Side-chain choices for an antibody against a Nocardia oxidase family protein

The target was a pyridoxamine 5'-phosphate oxidase family protein from Nocardia, with this sequence: MGKRVVGTGSESSGDPRALSLVAALELLGYASAGRLIYIRHALPTLHPAGHLLEGGDLIVFLAATASLGPQRQVVSYQADPLDPATGLRWCVLVTGISNEITDPAEQRHYRTVMPLVAGARPRLLRIHPELAERIADLDGVNER

The starting binder was an antibody Fv, with these heavy and light variable domains: VH: QVQLVQSGAEVKKPGSSVKVSCKASGYTFTDYFMHWVRQAPGQGLEWIGYIDPEDDKTEYNQKFKDKATITADESTNTAYMELSSLRSEDTAVYYCARAFLGFDYWGQGTLVTVSS VL: DIQMTQSPSTLSASVGDRVTITCSASSSIKSLHWYQQKPGKAPKLLIYTNVYRESGVPARFSGSGSGTEFTLTISSLQPDDFATYYCHQNDKAPSTFGQGTKVEVK

Predicted structure:
């Protein structure tokens, strides 16, 4: 579990993990880019990426030069969305199993939905979220 | 490693045309849109349009639709922008730029001077 | 078309100052980018998508904002930072830039 800072949320309810995952994914919807964290040649690698949410999955688009094989891999995706309801910026981290999207019809779909943001021919990953963490914005907390 | 190298400065008379080139290296040319941006002397940046080098589809800022023609040659990894019917107001530096999460790489710029 | 309006147009500052430049979009956008340009040089990407520093950009540069209001902050101005700064949206065609903010020595 990443560092948790007391925020303005309603985390006193009965299942904080389920709520935290749903809330973290909702927050990712307010951003369009972040960073993919994955293992390459036994080393952690960080790559700039864009994203969108669809059907509970995170769709990530990377530069075509990203060296990521088609094999399933546990990856993390980090972004810093601004919550419009509270004005707080969060550090959100989502972890799950990735699969590269190789079906041409799916590729055309995602490239059509975000053509200017994604560039011409990005590599596309689908991440099935299994863990999400939300950390309060340090600039917005009371620690001054 | 990524480089965009543009053709040299041009001095042109009103009514003529000019074709500026932008040669890409260090990446797969057809994987990214190539954008063109101009900057008149002492002025800000204006987007002209882009080309998808894979299928040659273009989109233009309406302001430049009848002025600029953007093309690409996949065999030489080169994008081109032709400006027609040049006027003194077309004097500017013209940049090519690659896009992935912003315009991450830019050419060095090509000064086009239109003078009578 | 989405109009991008920067403030201020010109800013006089000294080395060590905290500098803040704002950018307003005429309608909501998801991704705002910041560029630095020095005379005779191409623009250089500093911040992409509101908050992320491009590789090699010093930590004193930071971006913030969402929706229609965005900010570039230089926490402690250095001599290399005297330049013109542009905000930029590429969410919707036509892609548009702010008019620029010149940061000059006081």
């Amino acid at each position: 579990m990443g560092k948790r800072v007391v925020g303005t949320g309603s985390e006193s309810s009965g299942d904080p993990r389920a709520l935290s995952l749903v809330a973290a994914l909702e927050l990712l919807g307010y951003a369009s880019a972040g960073r993919l964290i994955y293992i390459r040649h036994a080393l952690p690698t960080l790559h700039p990426a864009g994203h969108l949410l669809e059907g509970g999955d995170l769709i990530v688009f990377l530069a075509a030069t990203a060296s990521l094989g088609p094999q399933r891999q546990v990856v993390s995706y980090q972004a810093d969305p601004l919550d419009p309801a509270t004005g707080l910026r969060w550090c959100v981290l989502v972890t799950g199993i990735s699969n590269e999207i190789t079906d041409p019809a799916e590729q055309r779909h995602y490239r059509t939905v975000m053509p200017l943001v994604a560039g011409a021919r990005p590599r596309l990953l689908r991440i099935h979220p299994e863990l999400a963490e939300r950390i309060a914005d340090l600039d917005g907390v009371n620690e001054r | 490693q990524v480089q965009l190298v543009q053709s040299g400065a041009e001095v042109k008379k009103p009514g003529s045309s000019v074709k500026v080139s932008c040669k890409a290296s260090g990446y797969t040319f057809t994987d990214y849109f190539m954008h063109w941006v101009r900057q008149a002397p002492g002025q800000g940046l204006e987007w002209i349009g882009y080309i998808d080098p894979e299928d040659d589809k273009t989109e233009y800022n309406q302001k430049f639709k009848d002025k600029a023609t953007i093309t690409a040659d996949e065999s030489t990894n080169t994008a081109y922008m032709e400006l027609s019917s040049l006027r003194s107001e077309d004097t500017a530096v013209y940049y090519c730029a690659r896009a992935f999460l912003g315009f991450d790489y830019w050419g060095q710029g090509t000064l086009v001077t239109v003078s009578s | 078309d989405i109009q991008m309006t920067q403030s201020p147009s010109t800013l006089s500052a000294s080395v060590g100052d905290r500098v803040t430049i704002t950018c307003s979009a005429s309608s909501s956008i998801k991704s705002l980018h910041w560029y630095q340009q020095k005379p005779g040089k191409a623009p250089k990407l500093l911040i992409y998508t509101n908050v992320y520093r491009e590789s090699g950009v010093p930590a004193r540069f930071s971006g913030s904002g969402s929706g229609t209001e965005f900010t570039l902050t230089i926490s402690s101005l250095q001599p290399d930072d005297f330049a013109t700064y542009y905000c930029h949206q590429n969410d919707k065609a036509p892609s548009t830039f702010g008019q620029g903010t010149k940061v000059e020595v006081k």

The site combined target strands carrying A33 to R35, P48, A49, F61 and L62 with a helical stretch at L116 to A118 and loops bearing A64, D80 and R121. The heavy chain initially covered the region around target F61, A64 and R121, while the light chain lay across target S32 to R35, D80 and R89. Numbering is sequential along each chain and follows no antibody convention. All structures and binding effects were computed rather than measured.

The first mutant was heavy D31N/Y32N/L101W, and its predicted outcome was a far less stable complex than the start, which remained the baseline. Heavy D31 and Y32 had rested against target A64, and heavy L101 in CDR-H3 against target P48 and A49. The mutant could not be placed reliably. Losing the tyrosine ring or crowding the strand with tryptophan might have been responsible, but the mutations could not be judged separately.

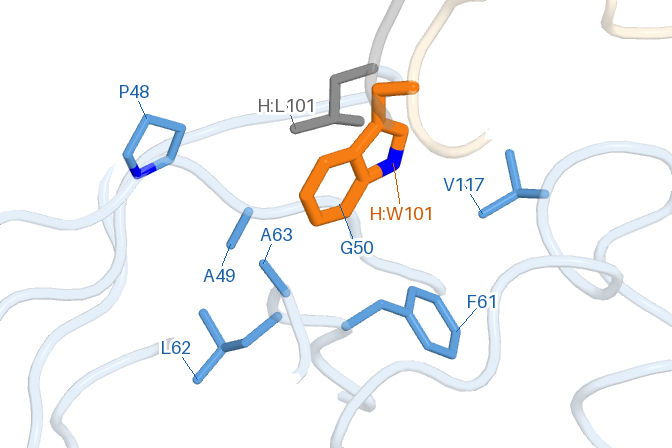
Heavy L101W is shown near target P48, A49 and V117, with the old side chain gray, the new one orange and the target residues blue. Throughout, dashed lines are the polar contacts of just the one model drawn; the description keeps to bonds found in a majority of the models.

Heavy Y32R/F33W with light Y52R was also predicted to be far worse than the baseline. The original rings had all touched the target: heavy Y32 at A64, heavy F33 at L116 and A120, and light Y52 along A33 to R35. No dependable binding mode emerged. Two added positive charges may have been unwelcome near target R35 and R121, although the larger tryptophan could also have interfered.

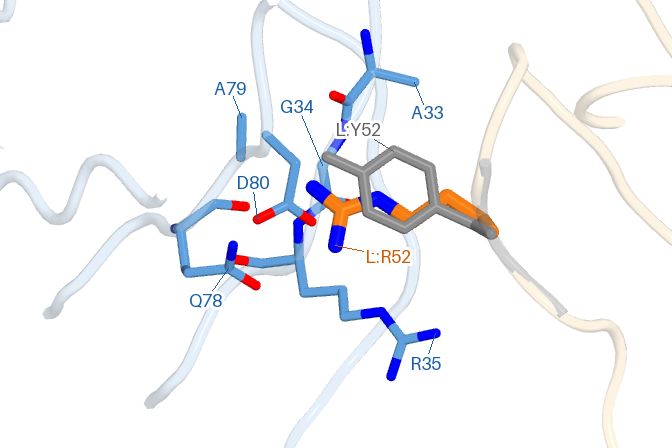
Light Y52R is shown near target A33, G34, R35 and D80, with the mutant laid onto the earlier design's pose.

With light V51L, recognition of the target was expected to improve. This CDR-L2 position had touched target R89 as valine and lay against target D80 as leucine. Leucine extends one carbon farther, which probably gave a closer fit against the target loop. This mutant became the baseline.

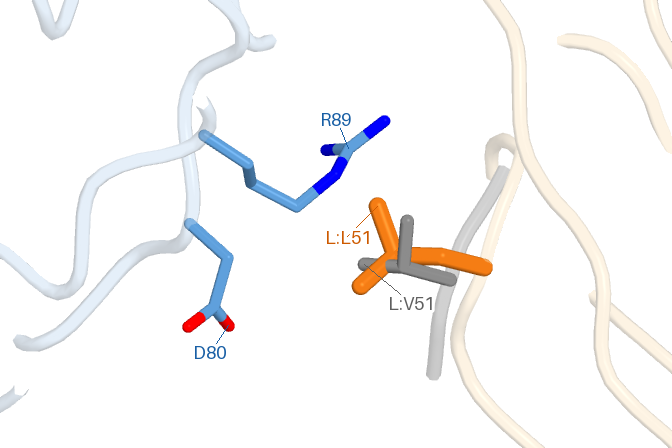
Light V51L is shown with target D80 and R89.

Binding was next examined for heavy Y32R alone, and the computed result was a large loss. The CDR-H1 tyrosine had both pressed against target A64 and hydrogen-bonded to its backbone, whereas the arginine mutant had no well-defined placement. A flexible, charged chain apparently could not replace the ring and its hydroxyl. This mutation might therefore have been enough to spoil the second mutant.

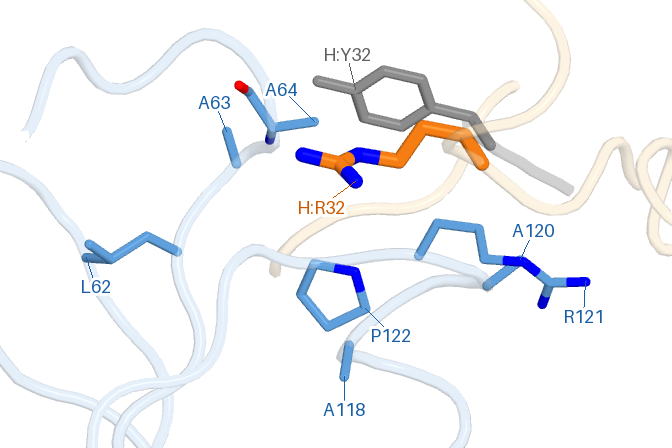
Heavy Y32R is shown with target A63, A64 and R121.

When modelled, heavy F100Y looked like a severe downgrade. The CDR-H3 phenylalanine had nestled among target F61, L62, A63 and A118, and with tyrosine the complex became uncertain. Tyrosine adds only a hydroxyl, so this nonpolar pocket probably lacked either room or a hydrogen-bonding partner for it.

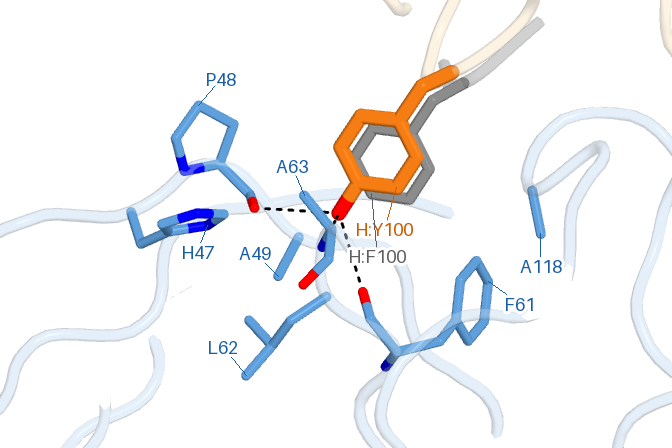
Heavy F100Y is shown with target F61, L62, A63 and A118.

The predicted outcome of heavy D31N/Y50F with light D91R was a strongly destabilized complex. Heavy D31 had touched target A64 and shared a backbone hydrogen bond with target R121. Heavy Y50 had leaned on target L116, which light D91 only grazed. No reliable new contacts were available to explain the loss, though removing two acids and adding an arginine may have upset the charge balance.

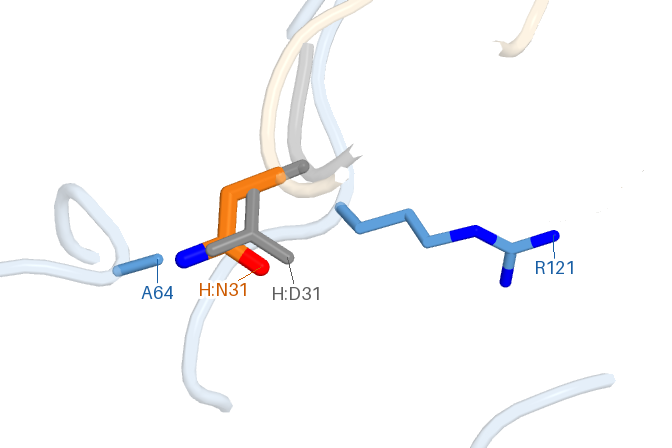
Heavy D31N is shown with target A64 and R121.

Compared with the baseline, light Y48W was predicted to be better. The framework tyrosine had only brushed target R35 and P48, but tryptophan settled against the proline. Aromatic faces suit proline rings, and the broader indole probably closed a gap. Light T49 lost contact with target S32, and light Y52 its packing against target A33, yet the net gain put light W48 into the baseline.

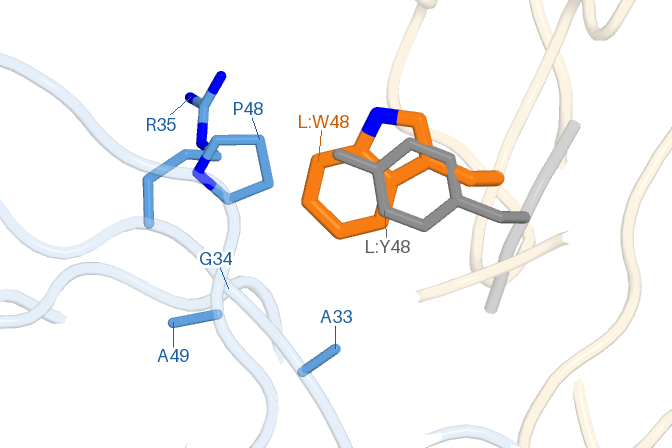
Light Y48W is shown with target R35, P48 and A49.

With light N90Y in CDR-L3, recognition was expected to stay about the same. Tyrosine kept the contact with target L116 but lost a backbone hydrogen bond to target V117, and heavy F33 and Y50 no longer reached target L116. Whatever the ring added seemed to be offset by these losses, and the baseline was unchanged.

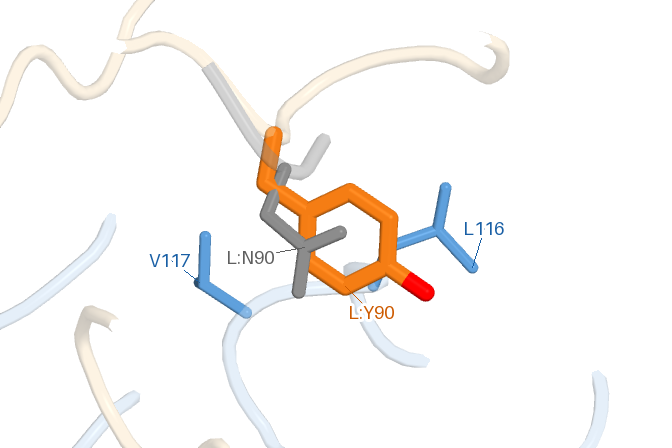
Light N90Y is shown with target L116 and V117.

For heavy D52Y, computed binding fell below the baseline. The CDR-H2 aspartate had formed a salt bridge with target R121. Tyrosine lay against target A120 instead, and the backbone hydrogen bond from heavy T30 to target R121 also vanished. Contact with a small alanine was apparently poor compensation for a charge pair.

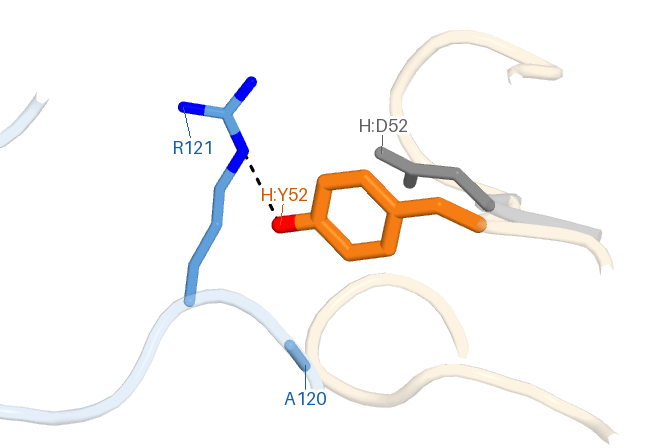
Heavy D52Y is shown with target A120 and R121.

In the model, heavy D31E/L101I with light L51G looked like a major downgrade. Heavy E31 preserved the aspartate's contacts. Heavy I101 still touched target A49 but lost target P48 and a backbone hydrogen bond to target V117, while light G51 gave up target D80. Heavy F33 also parted from target L116. Isoleucine's earlier branching and glycine's missing side chain were both plausible causes, but neither was tested alone.

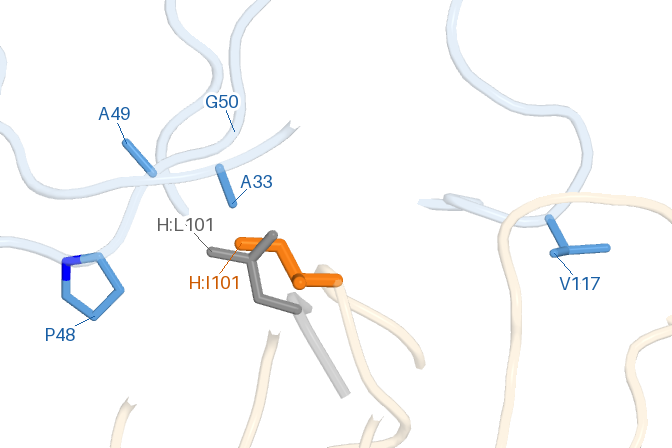
Heavy L101I is shown with target P48, A49 and V117.

Light K30Y was predicted to destabilize the complex greatly. The CDR-L1 lysine had rested on target S32, and tyrosine kept that contact, added a backbone hydrogen bond there and reached target P115. Across the interface, however, heavy T30 lost its bond to target R121, heavy F33 left target L116, and heavy F100 left target F61. The local gains may have shifted the antibody at the heavy chain's expense.

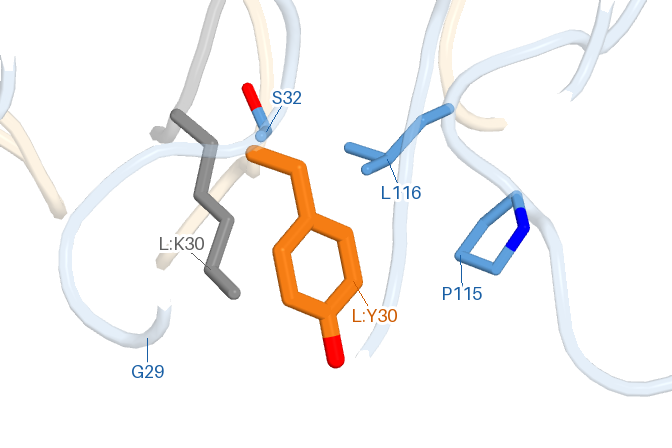
Light K30Y is shown with target G29, S32 and P115.

Against the baseline, heavy A99V with light N90Y/S95A was computed to be better. Heavy A99 in CDR-H3 had scarcely reached target G119, whereas valine met target V117. Light Y90 now covered both target L116 and V117, without the asparagine's backbone hydrogen bond. Light position 95 made no lasting target contact before or after. Heavy F33 and Y50 lost target L116, and light S31 its hydrogen bond to target S32. Better nonpolar enclosure of target V117 may have outweighed these losses. Since light N90Y alone had been neutral, the gain seemed to need at least one of its companions, and all three entered the baseline.

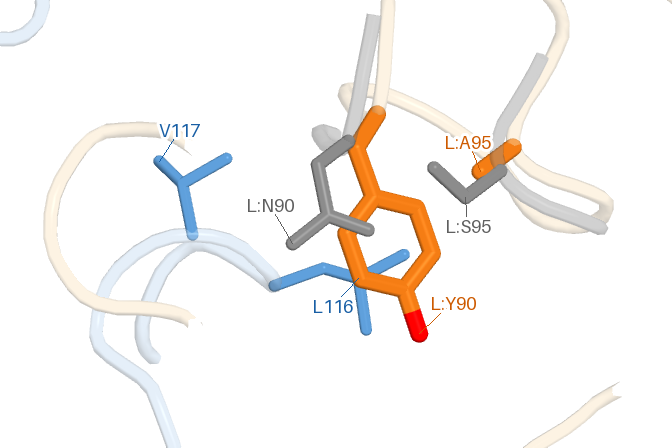
Light N90Y/S95A is shown with target L116 and V117.

With heavy F100G, recognition was expected to deteriorate sharply, and the baseline kept its phenylalanine. Glycine removed the ring that had sat among target F61, L62, A63 and A118, and the antibody no longer took up a definite position. Together with the tyrosine result, this suggested an anchoring pocket that needed to be filled by a closely fitting nonpolar group.

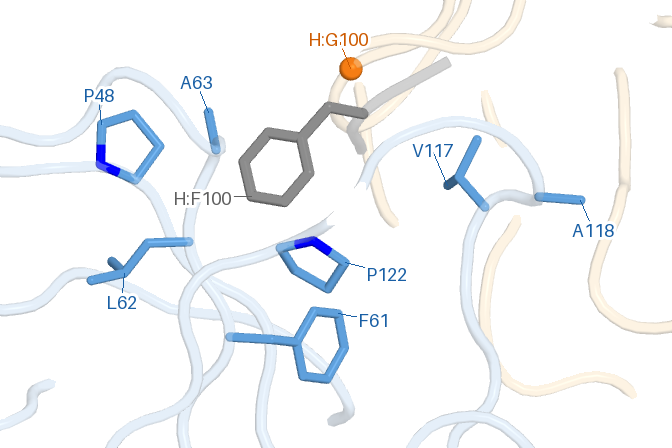
Heavy F100G is shown with target F61, L62, A63 and A118.

Binding was examined for heavy E54D, and the computed result was rough parity with the baseline. Both acids lay against target R121 and formed a salt bridge with it, suggesting that this CDR-H2 position tolerated either length. The baseline kept its glutamate.

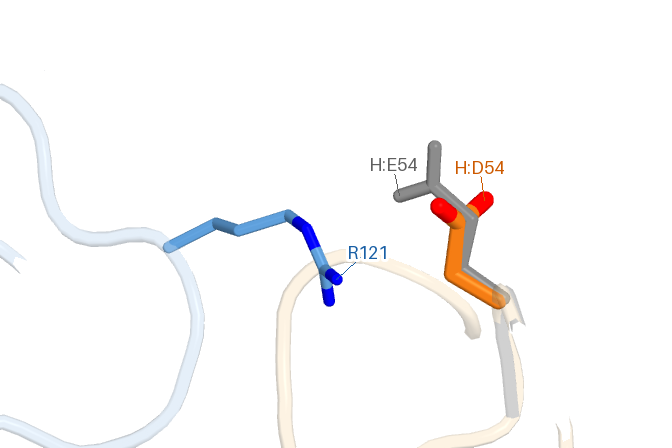
Heavy E54D is shown with target R121.

The best design overall carried heavy A99V and light Y48W/V51L/N90Y/S95A. It was predicted to be far better than the start, with a confidently modelled interface, and had these sequences: VH: QVQLVQSGAEVKKPGSSVKVSCKASGYTFTDYFMHWVRQAPGQGLEWIGYIDPEDDKTEYNQKFKDKATITADESTNTAYMELSSLRSEDTAVYYCARVFLGFDYWGQGTLVTVSS VL: DIQMTQSPSTLSASVGDRVTITCSASSSIKSLHWYQQKPGKAPKLLIWTNLYRESGVPARFSGSGSGTEFTLTISSLQPDDFATYYCHQYDKAPATFGQGTKVEVK

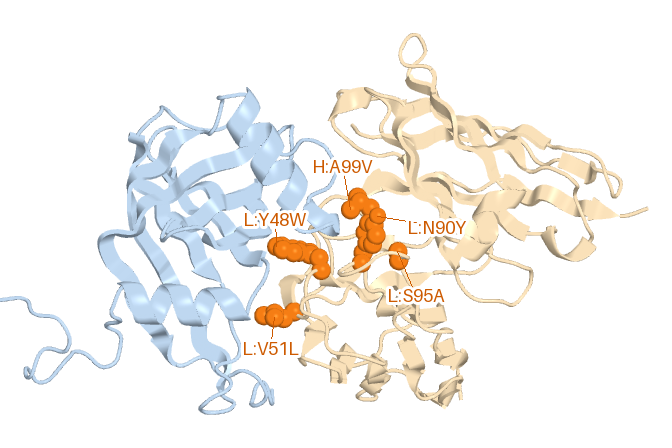
The whole final complex is shown with the target pale blue, the binder pale orange and the side chains that differ from the start as orange spheres.

The predictions favored a heavy chain with phenylalanine at 100 in the pocket around target F61, tyrosine at 32 against target A64, and acids at 52 and 54 facing target R121, with either aspartate or glutamate serving at 54. Heavy L101 covered target P48 and A49, though its replacements were tested only in combination. On the light chain they favored tryptophan at 48 against target P48 and leucine at 51 against target D80, beside the retained light Y52 and its hydrogen bonds. Heavy V99 and light Y90 around target V117 were favored as a set with light A95. They disfavored adding a hydroxyl to heavy F100 or removing its ring, placing arginine at heavy 32, trading the heavy D52 salt bridge for an aromatic contact, and putting tyrosine at light 30, where new local contacts came with losses on the heavy chain.